Reshaping a minibinder against Cas2

The binder covers a stretch of beta strands and neighbouring loops on the CRISPR-associated endonuclease Cas2 from Succinimonas. It is an 83-residue minibinder that lays two helices across this surface.

Target sequence: MKKFIYVAYDLSLDKIRRRLVKYLENYGHRVQYSVFCLRVTERELAELKRDITEITAPDRDKSVIFIPGESAHITEVVPENLEIIGKLKTYRTESCVI

Starting binder: SNERYESLKRIFLPFAEVAIQEAKGWSEEELEKLVEKLGRTFVKVMEVAAKQEGEELSEEEKQEIYEEMKKELRKLVKEIKAQ

Every structure and outcome here comes from computational prediction, not from an assay. Each mutant is made from, and compared with, the best design so far, called the parent. Replacements are always in the binder, and residues belong to the binder unless assigned to the target.

Judge the E3R mutant: does predicted binding drop?

Result: No, it holds steady. Glu3, early in helix 1, only grazes target residues Thr90 to Thr93, and arginine brushes just Tyr91 among them. Charge probably matters little at such a peripheral position. The parent stays.

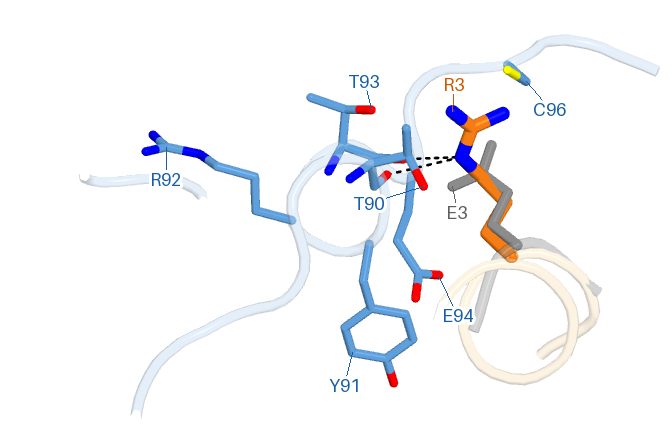
E3R near the target's Thr90 to Thr93, with the old side chain gray, the new one orange and target residues blue. These views use one predicted model apiece and draw its polar contacts as dashes; some don't hold up in repeat predictions, and the text doesn't count them.

What is the expected binding outcome of E22L with Q52W?

Result: Probably diminished binding. Glu22 in helix 1 lies against the target's His73 and Ile74 and hydrogen-bonds to the backbone of its Ile74 and Thr75. Leucine cannot make those bonds. In helix 2, Trp52 gives up glutamine's bond to the target's Ile84 backbone and only skims its Lys87. Either loss could be responsible, and neither replacement is kept.

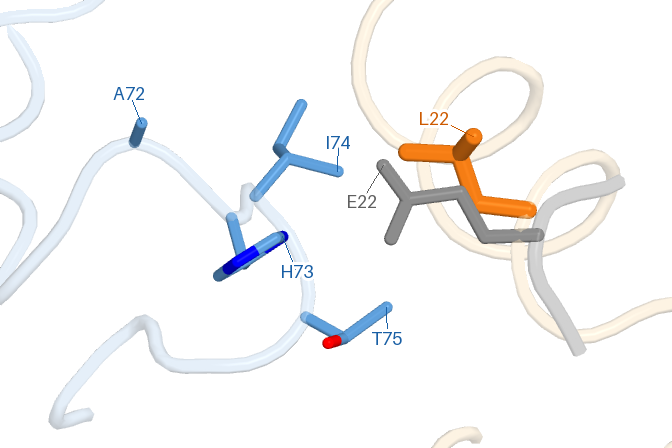
E22L beside the target's His73, Ile74 and Thr75.

How would you characterise the modelled impact of I11W with A19Q on the bound state?

Result: It is greatly destabilised, and no reliable pose emerges. In the parent's helix 1, Ile11 nestles against the target's Ala8, Tyr9, Asp10 and Ile65, and Ala19 against its Ile74 and Thr75. Larger side chains may not fit, though either could be the obstacle. Both are discarded.

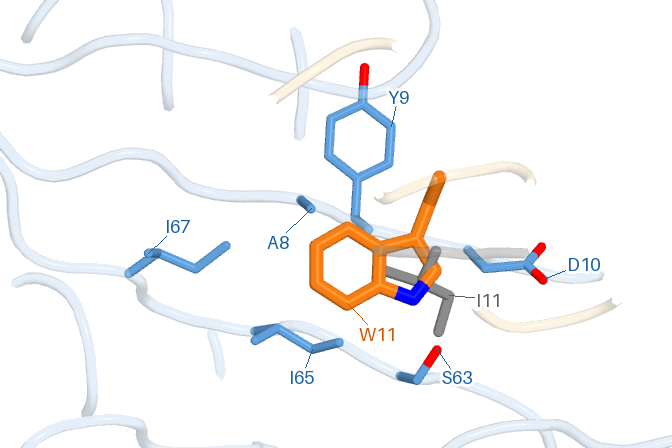
I11W with the target's Ala8, Tyr9, Asp10 and Ile65.

Does P14N improve predicted binding, or is it a liability?

Result: Neither; it is neutral. Asparagine keeps proline's contact from helix 1 to the target's Gln32 and adds a hydrogen bond to its Ser34. Meanwhile Gln52 stops packing against the target's Ile84, so gains and losses may cancel. The parent is unchanged.

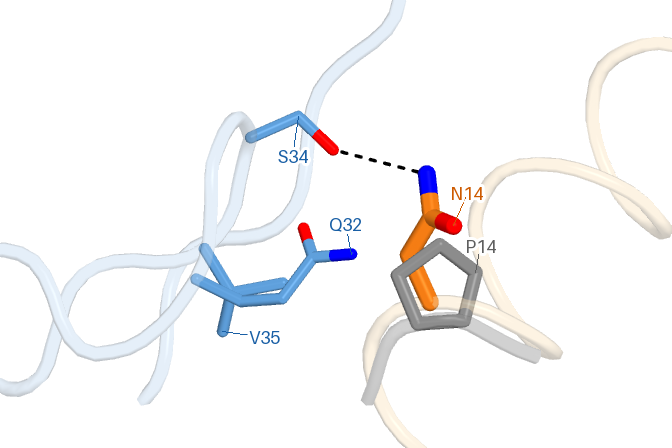
P14N beside the target's Gln32, Ser34 and Val35.

Is V48A expected to increase affinity for the target?

Result: No; little change is expected. Alanine in helix 2 still reaches the target's Ile84, as valine does, suggesting that a small nonpolar group suffices here. The parent keeps Val48.

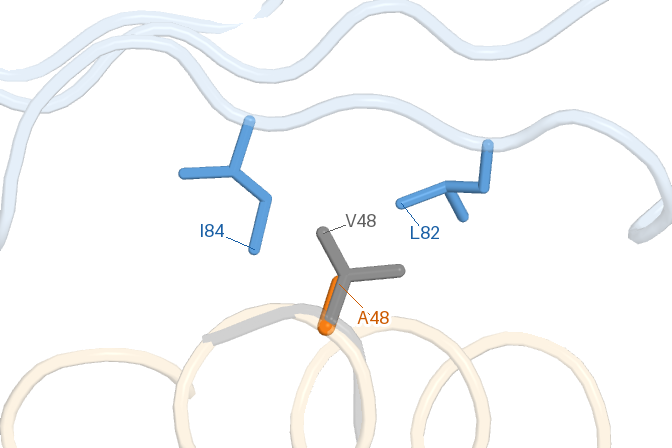
V48A next to the target's Leu82 and Ile84.

Judge the T41I mutant: does predicted binding drop?

Result: No, it climbs. Thr41 in helix 2 makes only glancing contact with the target's Ile67, Val77, Pro79 and Leu82. Isoleucine settles against its Val77, Val78 and Pro79. Trading a hydroxyl for more hydrocarbon plausibly suits this greasy patch. This mutant becomes the parent.

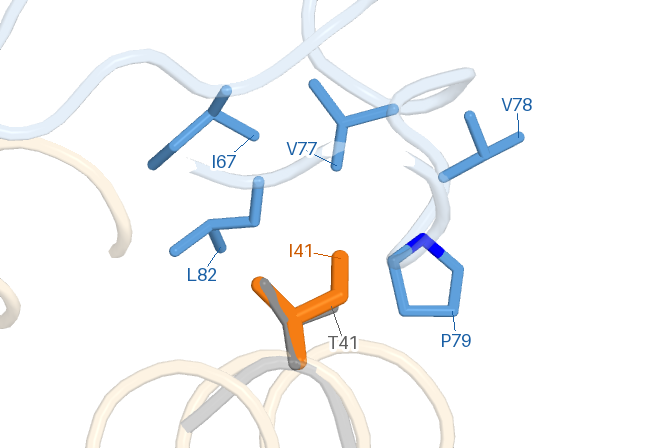
T41I among the target's Ile67, Val77, Val78, Pro79 and Leu82.

What is the expected binding outcome of S7R with P14N?

Result: Probably much improved binding. Ser7 in helix 1 has no consistent partner in the parent. Long, positive arginine forms a salt bridge with the target's Asp10 and a hydrogen bond to its Asp61 backbone. Asn14 sits more loosely on the target's Gln32 than proline does, while Leu8 and Phe12 gain contact with its Ile65 and Ile67, respectively. The earlier neutral P14N hints that arginine matters, but S7R is not tested alone. Both are carried forward.

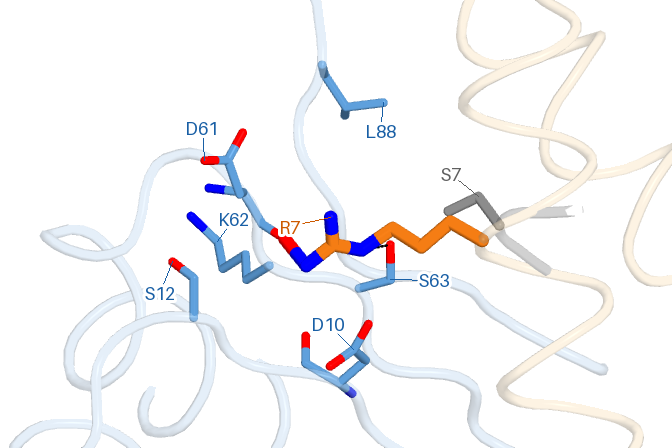
S7R with the target's Asp10, Asp61 and Ser63.

How would you characterise the modelled impact of E22H with L38S on the bound state?

Result: It is strongly destabilised. The parent's Glu22 hydrogen-bonds along the target's His73 to Thr75 loop, whereas histidine merely rests on its Ile74. In helix 2, Ser38 loses leucine's faint touch on the target's Val77. The missing bonds are a plausible cause, but removing a leucine could also loosen the binder's fold. The parent stays.

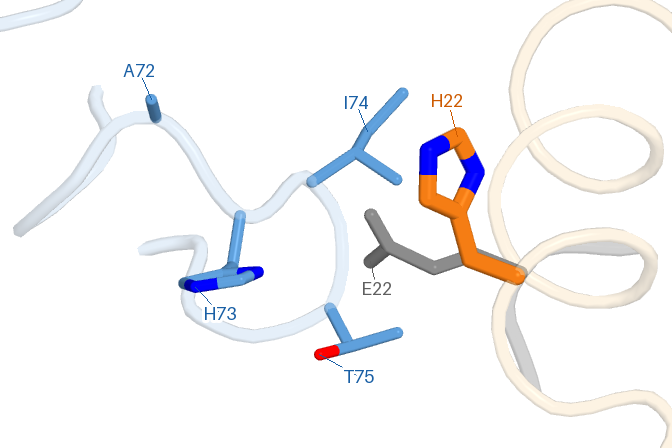
E22H beside the target's His73, Ile74 and Thr75.

Does V18A improve predicted binding, or is it a liability?

Result: It improves it greatly. Val18 in helix 1 contacts the target's Val31, Gln32 and Ile74; alanine retains only Gln32. However, Asn14 gains a hydrogen bond to the target's Tyr33 backbone. The smaller side chain may let the helix seat better. This is the new parent.

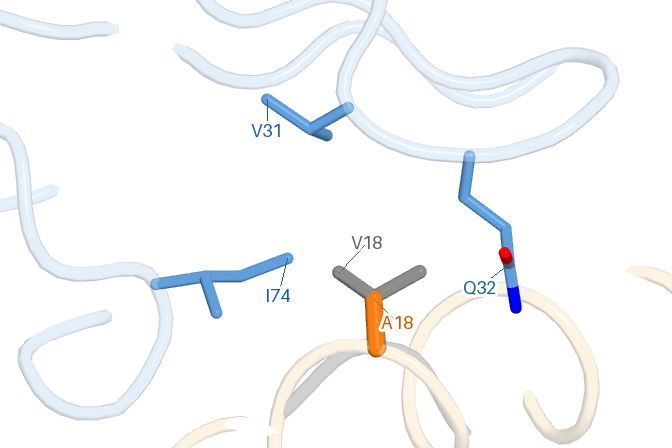
V18A facing the target's Val31, Gln32 and Ile74.

Is F15I expected to increase affinity for the target?

Result: No; about the same affinity is expected. Phe15 in helix 1 sits among the target's Tyr6, Val35, Ile67, Ile74 and Val77. Isoleucine keeps the middle three and adds the target's Ala8, although Asn14 loses its hydrogen bonds. This hydrophobic site apparently does not require a ring. Phe15 is retained.

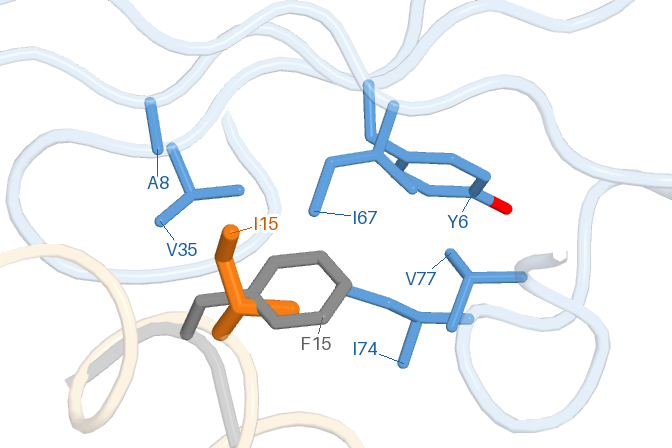
F15I among the target's Tyr6, Ala8, Val35, Ile67, Ile74 and Val77.

Judge the mutant with I11V and E22L: does predicted binding drop?

Result: Yes, it drops steeply. Val11 keeps all of isoleucine's partners. Leu22 still lies against the target's His73 to Thr75 loop but makes none of glutamate's hydrogen bonds. Suspicion falls on those bonds, though the shorter valine may also contribute. Neither is kept.

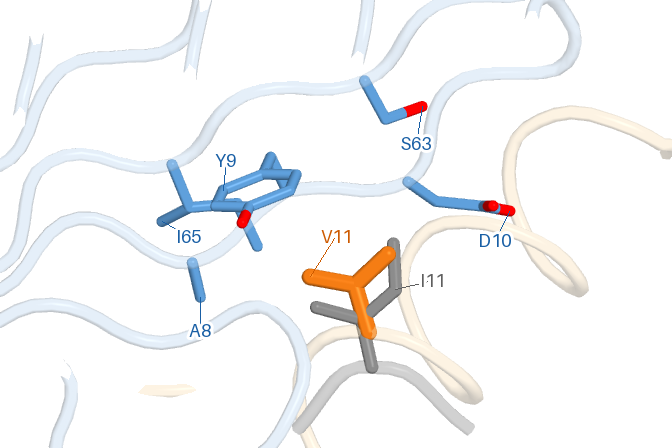
I11V with the target's Ala8, Tyr9, Asp10 and Ile65.

What is the expected binding outcome of F15E with I41L?

Result: Probably much diminished binding, with no trustworthy pose. Glutamate would put a charge in Phe15's hydrophobic site, which is usually costly. Leucine also changes the shape presented to the target's Val77 to Pro79, so the effects cannot be separated. The parent stands.

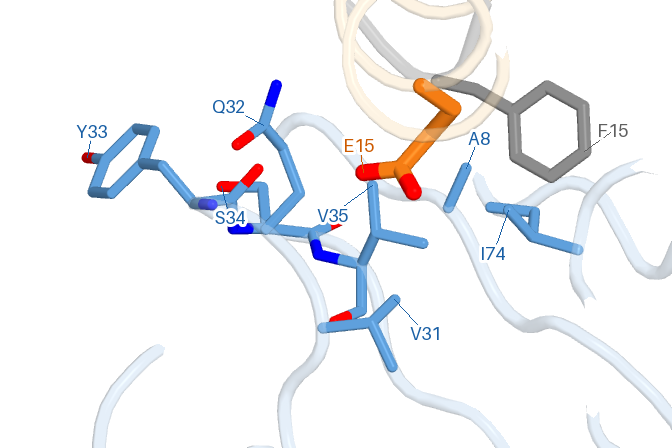
F15E, laid onto the parent's pose, near the target's Ala8, Val35 and Ile74.

How would you characterise the modelled impact of I41F on the bound state?

Result: It is severely destabilised. Phenylalanine keeps isoleucine's partners and also reaches the target's Ile67 and Leu82. Yet in helix 1, Leu8 and Phe12 lose their target contacts and Asn14 loses its backbone bond to the target's Gln32. The bulky ring may push that helix out of place. Ile41 stays.

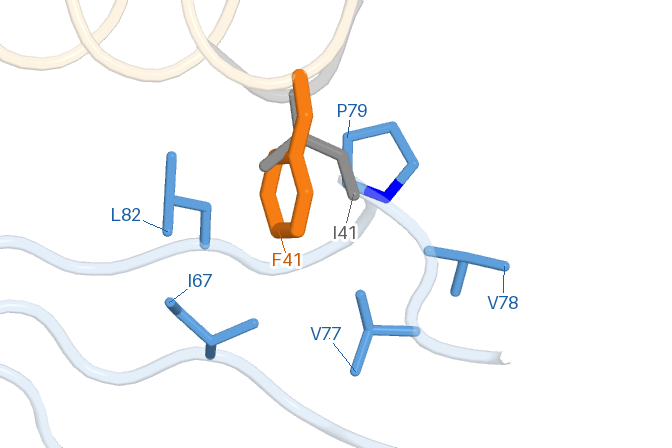
I41F among the target's Ile67, Val77, Val78, Pro79 and Leu82.

Does L34Q improve predicted binding, or is it a liability?

Result: Neither; it is neutral. Leu34 in helix 2 leans on the target's Thr75. Glutamine does too, and adds a hydrogen bond to that residue's backbone, perhaps only repaying the cost of shedding water. The parent keeps leucine.

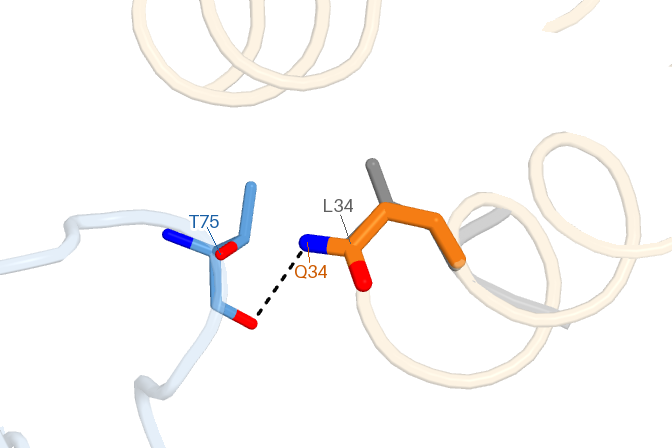
L34Q beside the target's Thr75.

Is I41H expected to increase affinity for the target?

Result: No; a large decrease is expected. Histidine preserves contact with the target's Val77 to Pro79 and adds a bond to its Val78 backbone, but Asn14 loses both its hydrogen bonds. As with phenylalanine, a ring here seems to disturb helix 1, and polarity may add to the cost. The parent stays.

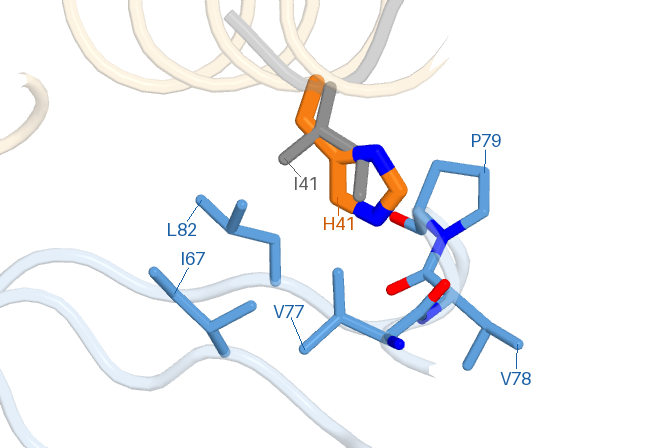
I41H beside the target's Val77, Val78 and Pro79.

Judge the mutant with R7K and N14Q: does predicted binding drop?

Result: Yes, sharply. Lysine keeps the bond to the target's Asp61 backbone but loses arginine's salt bridge to its Asp10 and hydrogen bond to its Ser63. The longer Gln14 forfeits asparagine's bonds to the target's Gln32 and Tyr33. Exact geometry seems important, though either replacement could dominate. Both are discarded.

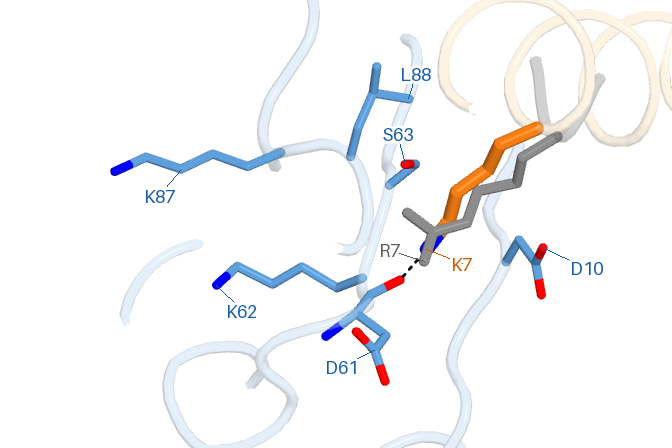
R7K with the target's Asp10, Asp61 and Ser63.

The best design carries S7R, P14N, V18A and T41I. It has a confidently modelled interface and is predicted to bind far better than the starting binder.

Final binder: SNERYERLKRIFLNFAEAAIQEAKGWSEEELEKLVEKLGRIFVKVMEVAAKQEGEELSEEEKQEIYEEMKKELRKLVKEIKAQ

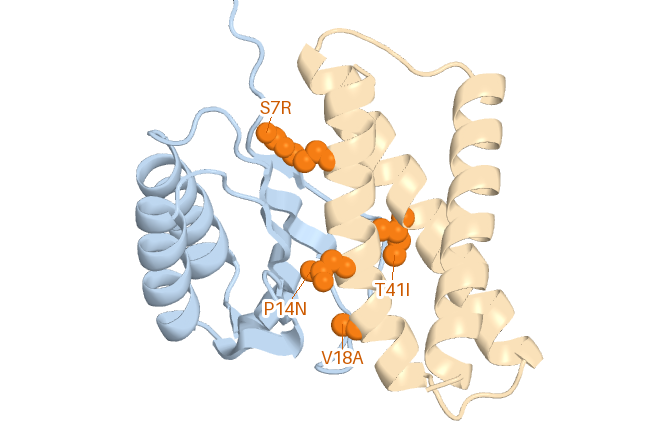
The final complex, with the target pale blue, the binder pale orange and side chains that differ from the start as orange spheres.

For this target, the predictions favor a hydrophobic centre: Ile11 against the target's Ala8 and Ile65, phenylalanine or isoleucine at binder position 15, and Ile41 against the target's Val77 to Pro79. Position 18 does better with small alanine than with valine. Around that centre, they favor Arg7 reaching the target's Asp10 and Asp61, Asn14 bonding to its Gln32 and Tyr33, and Glu22 bonding along its His73 to Thr75 loop, although the support for these three comes from paired replacements. Binder positions 3, 34 and 48 tolerate the changes tried.

The predictions argue against rings at position 41 and, less directly, against a charge at 15, extra bulk at 11 or 19, and losing the hydrogen bonds at 7, 14 or 22. An added contact appears useful only when the rest of the interface stays seated.